Client: The target is arsenate reductase from Pseudomonadota: MSQKVRVYHNPGCSKCRLTMEILDDKGVDTSVIEYLNTPPNHDELNEMLDLLGVEPREIMRKHEAPYRENGLDDPGLSREQLIQAMIEHPILMERPIIINGNKATIGRPPEKVLDIL

The starting nanobody is: QVQLQESGGGLVQAGGSLRLSCAASAAVSSFNYMGWYRQAPGKERAAAAAAFADGSERAADSVKGRFTISRDNAKNTVYLQMNSLKPEDTAVYYCAARLDSGDFLLYWGQGTQVTVSS

Co-folded model of the target and the binder:
């Protein structure tokens, strides 16, 4: 039984579209999450961070207004506070994030998805 | 390619201690991230402890204060010191590492079994 690859996706992002083209070309069964409409919950973000091996700020788009407006560069903020900020402001999340079982990557460039298939 | 090999698993009585080792094919001083994960019977793999390049560390609530991650650059080895072990710590333990902050790819070991008897 094939395992579905989860893709945290923004259709307005070319890297997301190109990543989906690669997955489609490989015949990969995918579960697409439009995270701007359906933000990940705490458990999903914790899993994502753990599988990527990163701290929250390593997957945050620091140029987006909510990053500065909410003071997210403050080193006193906890991991949980940064996760909550991404839930409340999902535009902060880097994309696409791809999860295949126990492996994850960010499709920048899109071809990196091949490393986890 | 980074190769990781865990050792030091085994059977231990509750309340005991165990130290897991993870031998690396790349210099452990170059790891941007090192993590220990575990998969208990019937459960998904979950992070237990992690260390980042900036010296910060994270531990899951269930092991906080009991598990300590460290490295020995001379032996090219990453350790997990597990104290005050409980039967619920029974799991296969995996070492994982990431070399480059821009890569977003963990390399995984094969796993080592830890069984904690009551």
């Amino acid at each position: 039984m094939s395992q579905k690859v989860r893709v945290y996706h923004n259709p307005g992002c070319s890297k997301c579209r190109l990543t989906m083209e690669i997955l489609d070309d490989k015949g990969v069964d995918t579960s697409v999450i439009e995270y701007l409409n359906t933000p990940p919950n705490h458990d999903e973000l914790n899993e994502m961070l753990d599988l990527l091996g990163v701290e929250p700020r390593e997957i945050m788009r620091k140029h987006e207004a909510p990053y500065r407006e909410n003071g997210l560069d403050d080193p006193g903020l906890s991991r949980e506070q940064l996760i909550q900020a991404m839930i409340e402001h999902p535009i902060l999340m880097e994309r696409p994030i791809i999860i295949n079982g126990n492996k994850a990557t960010i499709g920048r460039p899109p071809e990196k998805v091949l490393d986890i298939l | 390619q980074v190769q990781l090999q865990e050792s030091g698993g085994g059977l231990v009585q509750a309340g005991g201690s165990l130290r897991l080792s993870c031998a690396a094919s790349a210099a452990v001083s170059s790891f941007n991230y090192m993590g220990w994960y575990r998969q208990a019977p019937g459960k998904e793999r979950a992070a237990a402890a992690a260390a980042f390049a900036d010296g910060s560390e994270r531990a899951a609530d269930s092991v906080k204060g009991r598990f300590t991650i460290s490295r020995d650059n001379a032996k090219n080895t990453v350790y997990l010191q597990m104290n005050s072990l409980k039967p619920e710590d029974t799991a296969v333990y995996y070492c994982a590492a990431r070399l480059d902050s821009g890569d977003f790819l963990l390399y995984w070991g094969q796993g080592t079994q830890v069984t904690v008897s009551s």

Consultant: Nothing here rests on measurement; every structure and every effect on binding is predicted.

Client: Numbering sequentially along each chain, what's the likely effect of the binder changes N32K and F104W?

Consultant: Likely a gain in binding, so both are carried into the running best. Position 32, in CDR1, has no steady target contact as either asparagine or lysine. In CDR3, Phe104 rests against the target's Val54 and Ile106 and makes a backbone hydrogen bond to Thr105. Tryptophan keeps all of that and also packs against Thr105. Its broader ring plausibly covers this strand better, though the two changes aren't tested separately.

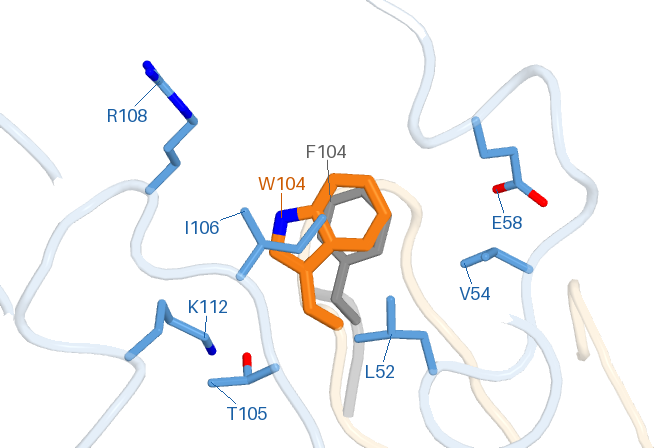
F104W, with the old side chain gray, the new one orange, and target residues including Val54, Thr105 and Ile106 blue. Dashes in these pictures mark polar contacts in a single prediction; the description keeps to bonds found in a majority of the models.

Client: What do D103S and L105D do to affinity for the target?

Consultant: They sharply reduce predicted affinity, and the mutant has no reliable bound arrangement. In the running best, CDR3's Asp103 forms a salt bridge with target Lys112, and Leu105 lies against target Asp115. Serine would give up the charge pair, while aspartate at 105 would put one acid beside another. Either could hurt.

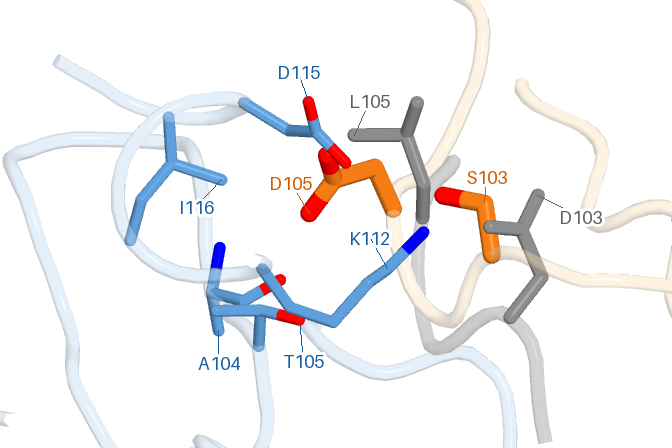
D103S and L105D laid onto the earlier design's pose, near target Lys112 and Asp115.

Client: After D103N and L106N, does binding go down?

Consultant: Yes, predicted binding falls a long way, and the mutant can't be placed with confidence. Asparagine at 103 keeps aspartate's shape but lacks the charge that attracts target Lys112. The binder's Leu106, also in CDR3, sits against target Leu52 and Gly53, a nonpolar patch that probably suits an amide less well.

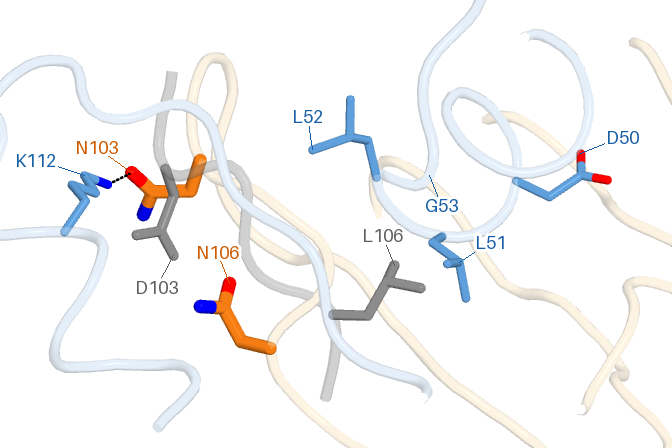
D103N and L106N, with target Leu51, Leu52, Gly53 and Lys112.

Client: Do F52Y and R58E bring about stronger binding than the running best's?

Consultant: No, modelled binding weakens greatly, leaving no trustworthy pose. Both positions are in CDR2. Arg58 forms a salt bridge with target Asp50, hydrogen-bonds to Asn46, and leans on Arg79 despite their shared charge. Glutamate might suit Arg79, but it would repel Asp50. Tyrosine adds a hydroxyl where the binder's Phe52 meets target Val54 and Glu55, and its share of the loss is unknown.

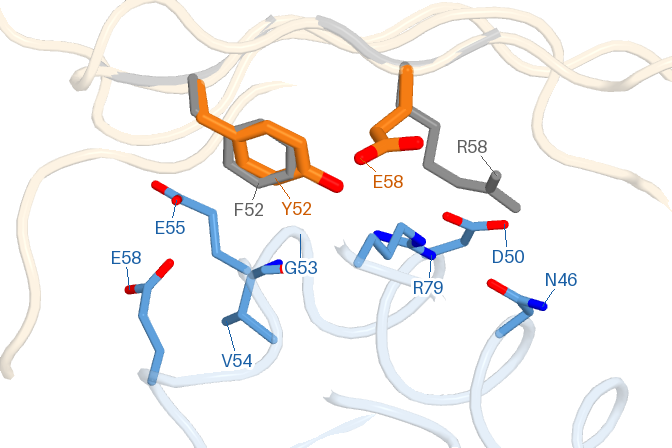
F52Y and R58E laid onto the earlier design's pose, with target Asn46, Asp50, Val54, Glu55 and Arg79.

Client: What's the likely effect of S56T with L105K?

Consultant: Likely a large loss in binding, with no convincing docked structure. Ser56, in CDR2, only grazes target Glu55, and threonine adds just a methyl group. Lysine in place of Leu105 might even be expected to pair with target Asp115. The contacts don't explain this result.

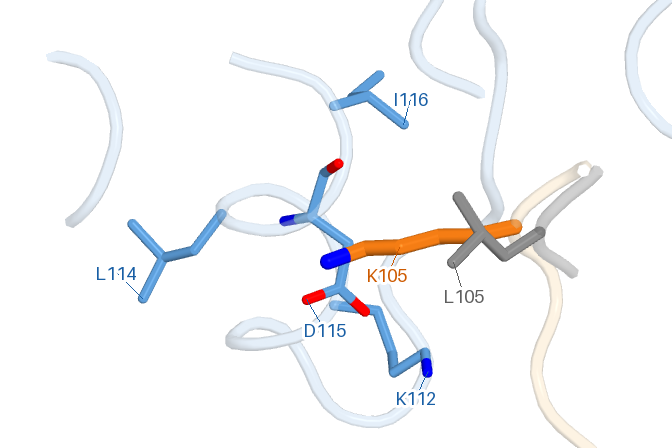
L105K superimposed on the earlier design's pose, beside target Lys112, Asp115 and Ile116.

Client: What do S56G and R98D do to affinity?

Consultant: They are predicted to reduce it severely, and no dependable complex emerges. Arg98, in CDR3, hydrogen-bonds to the backbone of target Gly53 and forms a salt bridge with target Glu58. Aspartate can replace neither interaction and brings negative charge toward that glutamate. This seems the likelier cause, although glycine at 56 could also loosen CDR2.

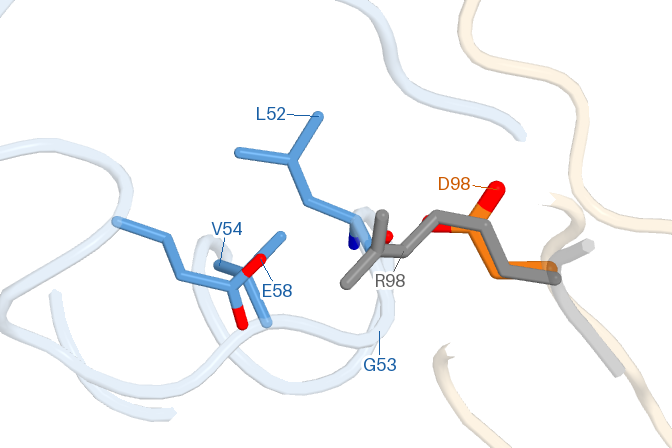
R98D laid onto the earlier design's pose, with target Gly53, Val54 and Glu58.

Client: With F52Y and L106W, does binding drop?

Consultant: Yes, it is expected to drop steeply, and the mutant's position on the target is uncertain. The binder's Leu106 fits against target Leu52 and Gly53, where tryptophan may be too bulky. But F52Y has now appeared in two losing mutants, so its hydroxyl near target Val54 and Glu55 is also suspect.

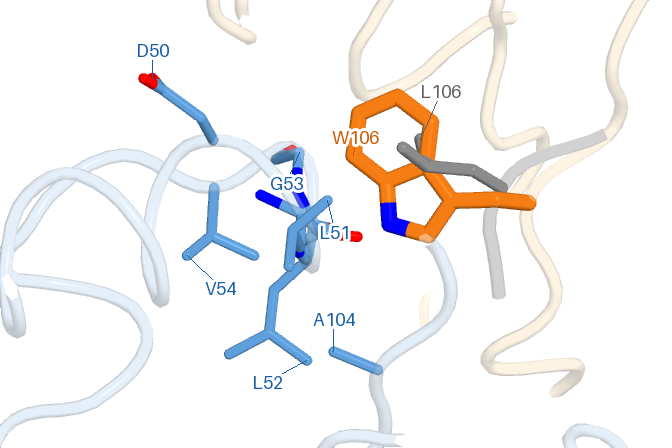
L106W superimposed on the earlier design's pose, near target Leu51, Leu52 and Gly53.

Client: Do D54S and W104Y give stronger binding than the running best?

Consultant: Yes, stronger binding is predicted, and this mutant becomes the running best. The binder's Asp54, in CDR2, sits close to target Glu55, acid against acid. Serine replaces that repulsion with a hydrogen bond. Tyr104 gives up tryptophan's contacts with target Thr105, but stays against Val54 and Ile106 and gains a hydrogen bond to the backbone of Glu58. Either change, or both, could supply the gain.

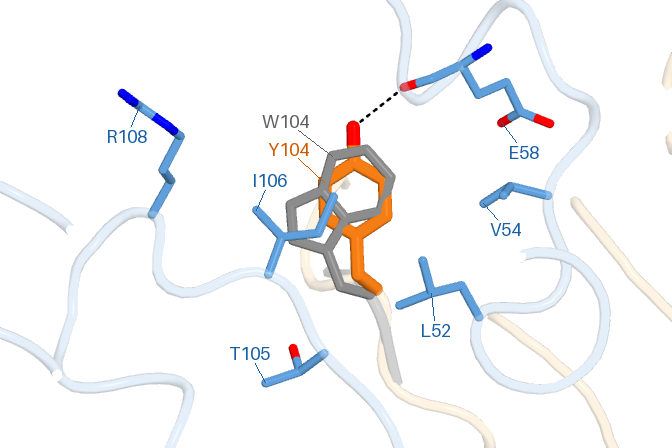
W104Y, with target Val54, Glu58, Thr105 and Ile106.

Client: What's the likely effect of F52L and D103N?

Consultant: Likely a heavy loss in binding, without a credible pose. Leucine stays hydrophobic but lacks the flat ring that Phe52 lays against target Val54 and Glu55. The binder's Asp103 now only brushes target Thr105 and Lys112, though its charge may still matter at a distance. Even changes that look conservative can be costly together.

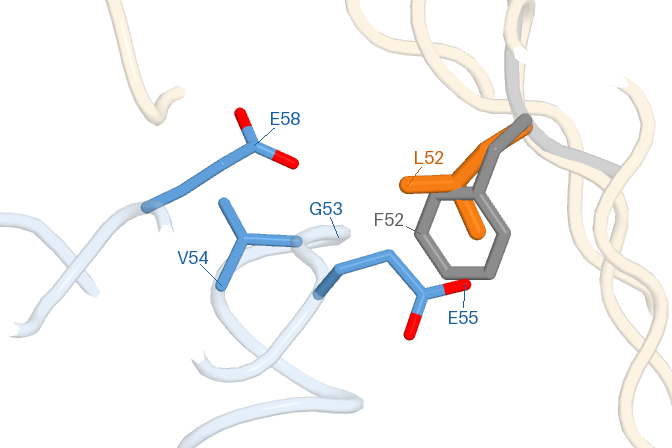
F52L, with target Gly53, Val54, Glu55 and Glu58.

Client: What does pairing R58L with D103N do to affinity?

Consultant: It greatly reduces computed affinity, and no binding mode stands out as reliable. Leucine can't reproduce Arg58's salt bridge to target Asp50 or its hydrogen bond to Asn46, so the hold on that helix is probably lost. D103N, however, recurs in losing mutants and may contribute.

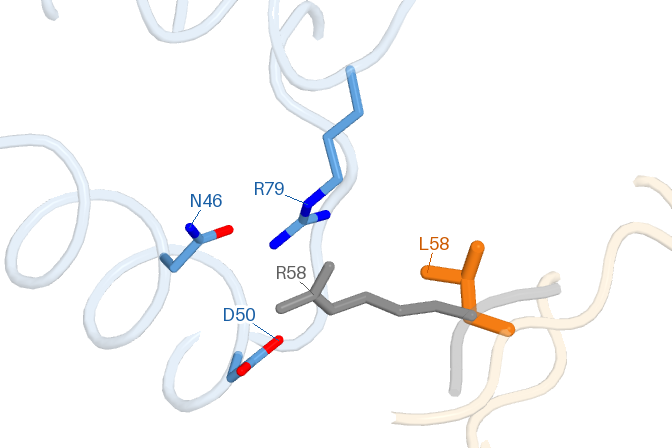
R58L laid onto the earlier design's pose, among target Asn46, Asp50 and Arg79.

Client: After R58Y and L105M, does binding go down?

Consultant: Yes, far down in the prediction, with the placement again in doubt. Tyrosine could in principle stack on target Arg79, but it has no positive charge for Asp50. Methionine is a milder swap for the leucine beside target Asp115. Acidic, aliphatic and aromatic replacements for the binder's Arg58 have all fared badly, suggesting that its salt bridge matters, though each comes with a second change.

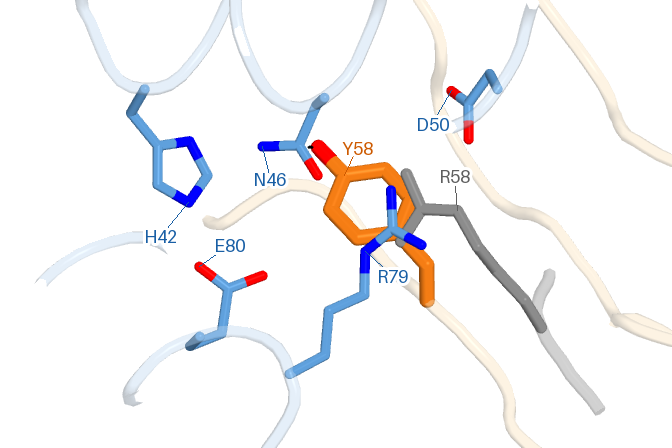
R58Y, with target Asn46, Asp50 and Arg79.

Client: Do L105T and L106N strengthen binding over the running best?

Consultant: No, predicted binding is much weaker. Leu105's packing against target Asp115 gives way to threonine's glancing contacts with target Ala104, Thr105, Asp115 and Ile116. The binder's Asn106 gains a hydrogen bond to the backbone of target Leu51, but loses leucine's packing against Leu51 and Leu52. The new polar bond apparently doesn't repay the lost fit.

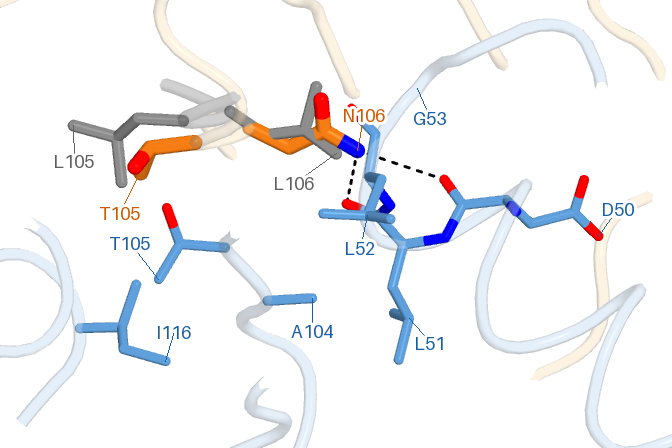
L105T and L106N, with target Leu51, Leu52, Ala104, Thr105 and Ile116.

Client: What's the likely effect of D103W with L106M?

Consultant: Likely a large loss in binding. Trp103 settles against target Lys112, which aspartate only brushes, but Met106 merely skims target Asp50 through Gly53, where leucine packs against Leu51 and Leu52. A like-charge contact between framework Glu44 and target Glu47 also disappears. Looser packing at 106, or the missing charge at 103, may outweigh the apparent benefits.

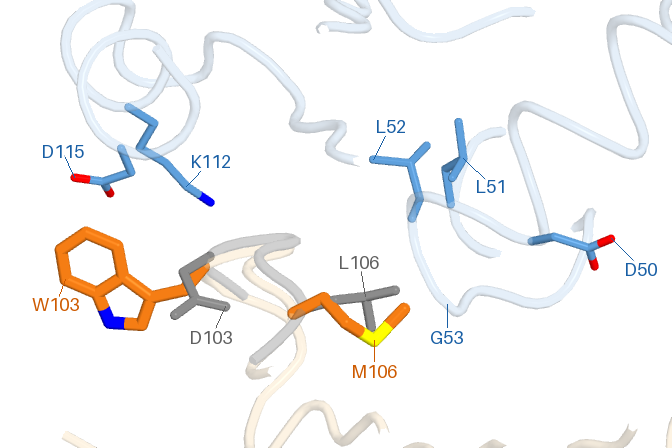
D103W and L106M, with target Leu51, Leu52, Gly53 and Lys112.

Client: What do F52P and S56I do to affinity?

Consultant: They leave predicted affinity about where it is, so the running best stays. Pro52 keeps phenylalanine's contact with target Glu55 but not with Val54. Ile56 has no steady contact, and the hydrogen bonds from the binder's Ser56 and Ser54 to Glu55 both go. The binder's Leu106 gains packing against target Gly53, which may compensate, but the contacts don't fully explain this tolerance.

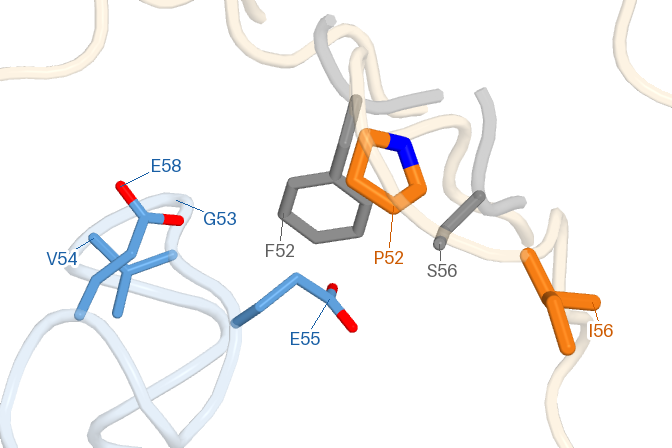
F52P and S56I, with target Gly53, Val54 and Glu55.

Client: After Y33V and Y104W, does binding fall?

Consultant: No, it is predicted to rise instead, and both changes join the running best. In CDR1, Val33 touches target Gly53 as tyrosine does, with less bulk. Trp104 trades the hydrogen bond to target Glu58's backbone for packing against Thr105, keeping Val54 and Ile106. Nearby, binder Leu106 gains contact with Gly53, while binder Leu105 leaves target Asp115. The smaller residue at 33 may let CDR3 settle differently, but neither change can be credited alone.

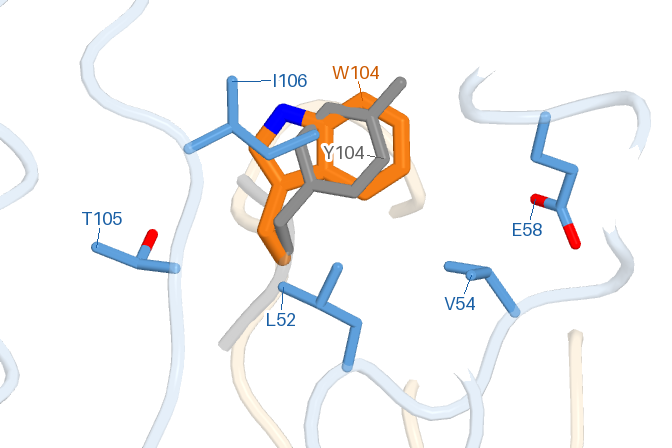
Y104W, with target Val54, Glu58, Thr105 and Ile106.

Client: Do R58E and W104I bring about stronger binding than the running best's?

Consultant: No, modelled binding weakens drastically, and the complex can't be confidently assembled. Glutamate at 58 would turn the salt bridge with target Asp50 into a repulsion. Isoleucine at 104 is hydrophobic, but probably too small to span target Val54, Thr105 and Ile106 as tryptophan does.

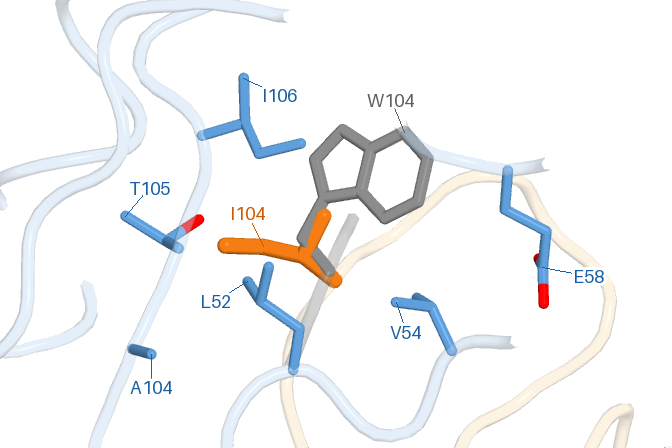
W104I laid onto the earlier design's pose, near target Val54, Thr105 and Ile106.

Client: Which design is best overall?

Consultant: The one carrying N32K, Y33V, D54S and F104W. It is predicted to bind far better than the start, with moderate confidence in its interface: QVQLQESGGGLVQAGGSLRLSCAASAAVSSFKVMGWYRQAPGKERAAAAAAFASGSERAADSVKGRFTISRDNAKNTVYLQMNSLKPEDTAVYYCAARLDSGDWLLYWGQGTQVTVSS

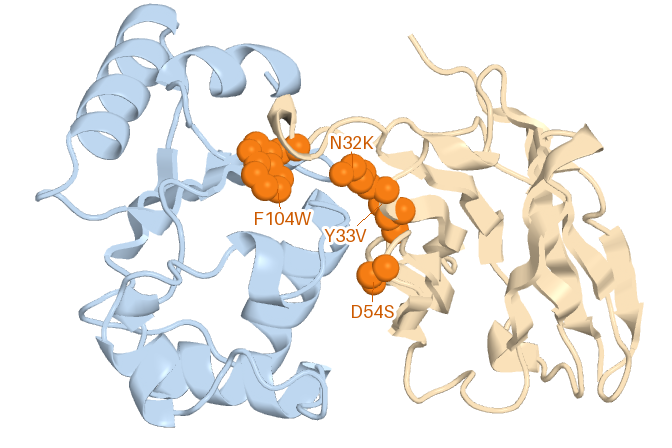
The whole final complex, with the target pale blue, the binder pale orange, and side chains that differ from the start as orange spheres.

Client: What does this target want from a binder?

Consultant: The predictions favor nonpolar packing flanked by matched charges. They favor an aromatic ring at binder position 104, over target Val54 and Ile106, and leucine at 106, against target Leu51, Leu52 and Gly53. Valine suffices at binder position 33. Around these, binder Arg58 pairs with target Asp50, Arg98 with target Glu58, and Asp103 with target Lys112. Beside target Glu55, the best design has neutral serines at 54 and 56 and phenylalanine at 52, although Pro52 with Ile56 is tolerated. Framework Tyr37 and Ala47 also meet target Asp50, and Arg45 meets target Asn102, but these are untested.

The predictions disfavor mutants that remove those paired charges, bring acids near the target's acids, or make binder position 106 polar, bulkier or more flexible. Mutants replacing Leu105 also fare badly, though it has no steady contact in the best design. Since every mutant carries two changes, each single-position preference remains an inference.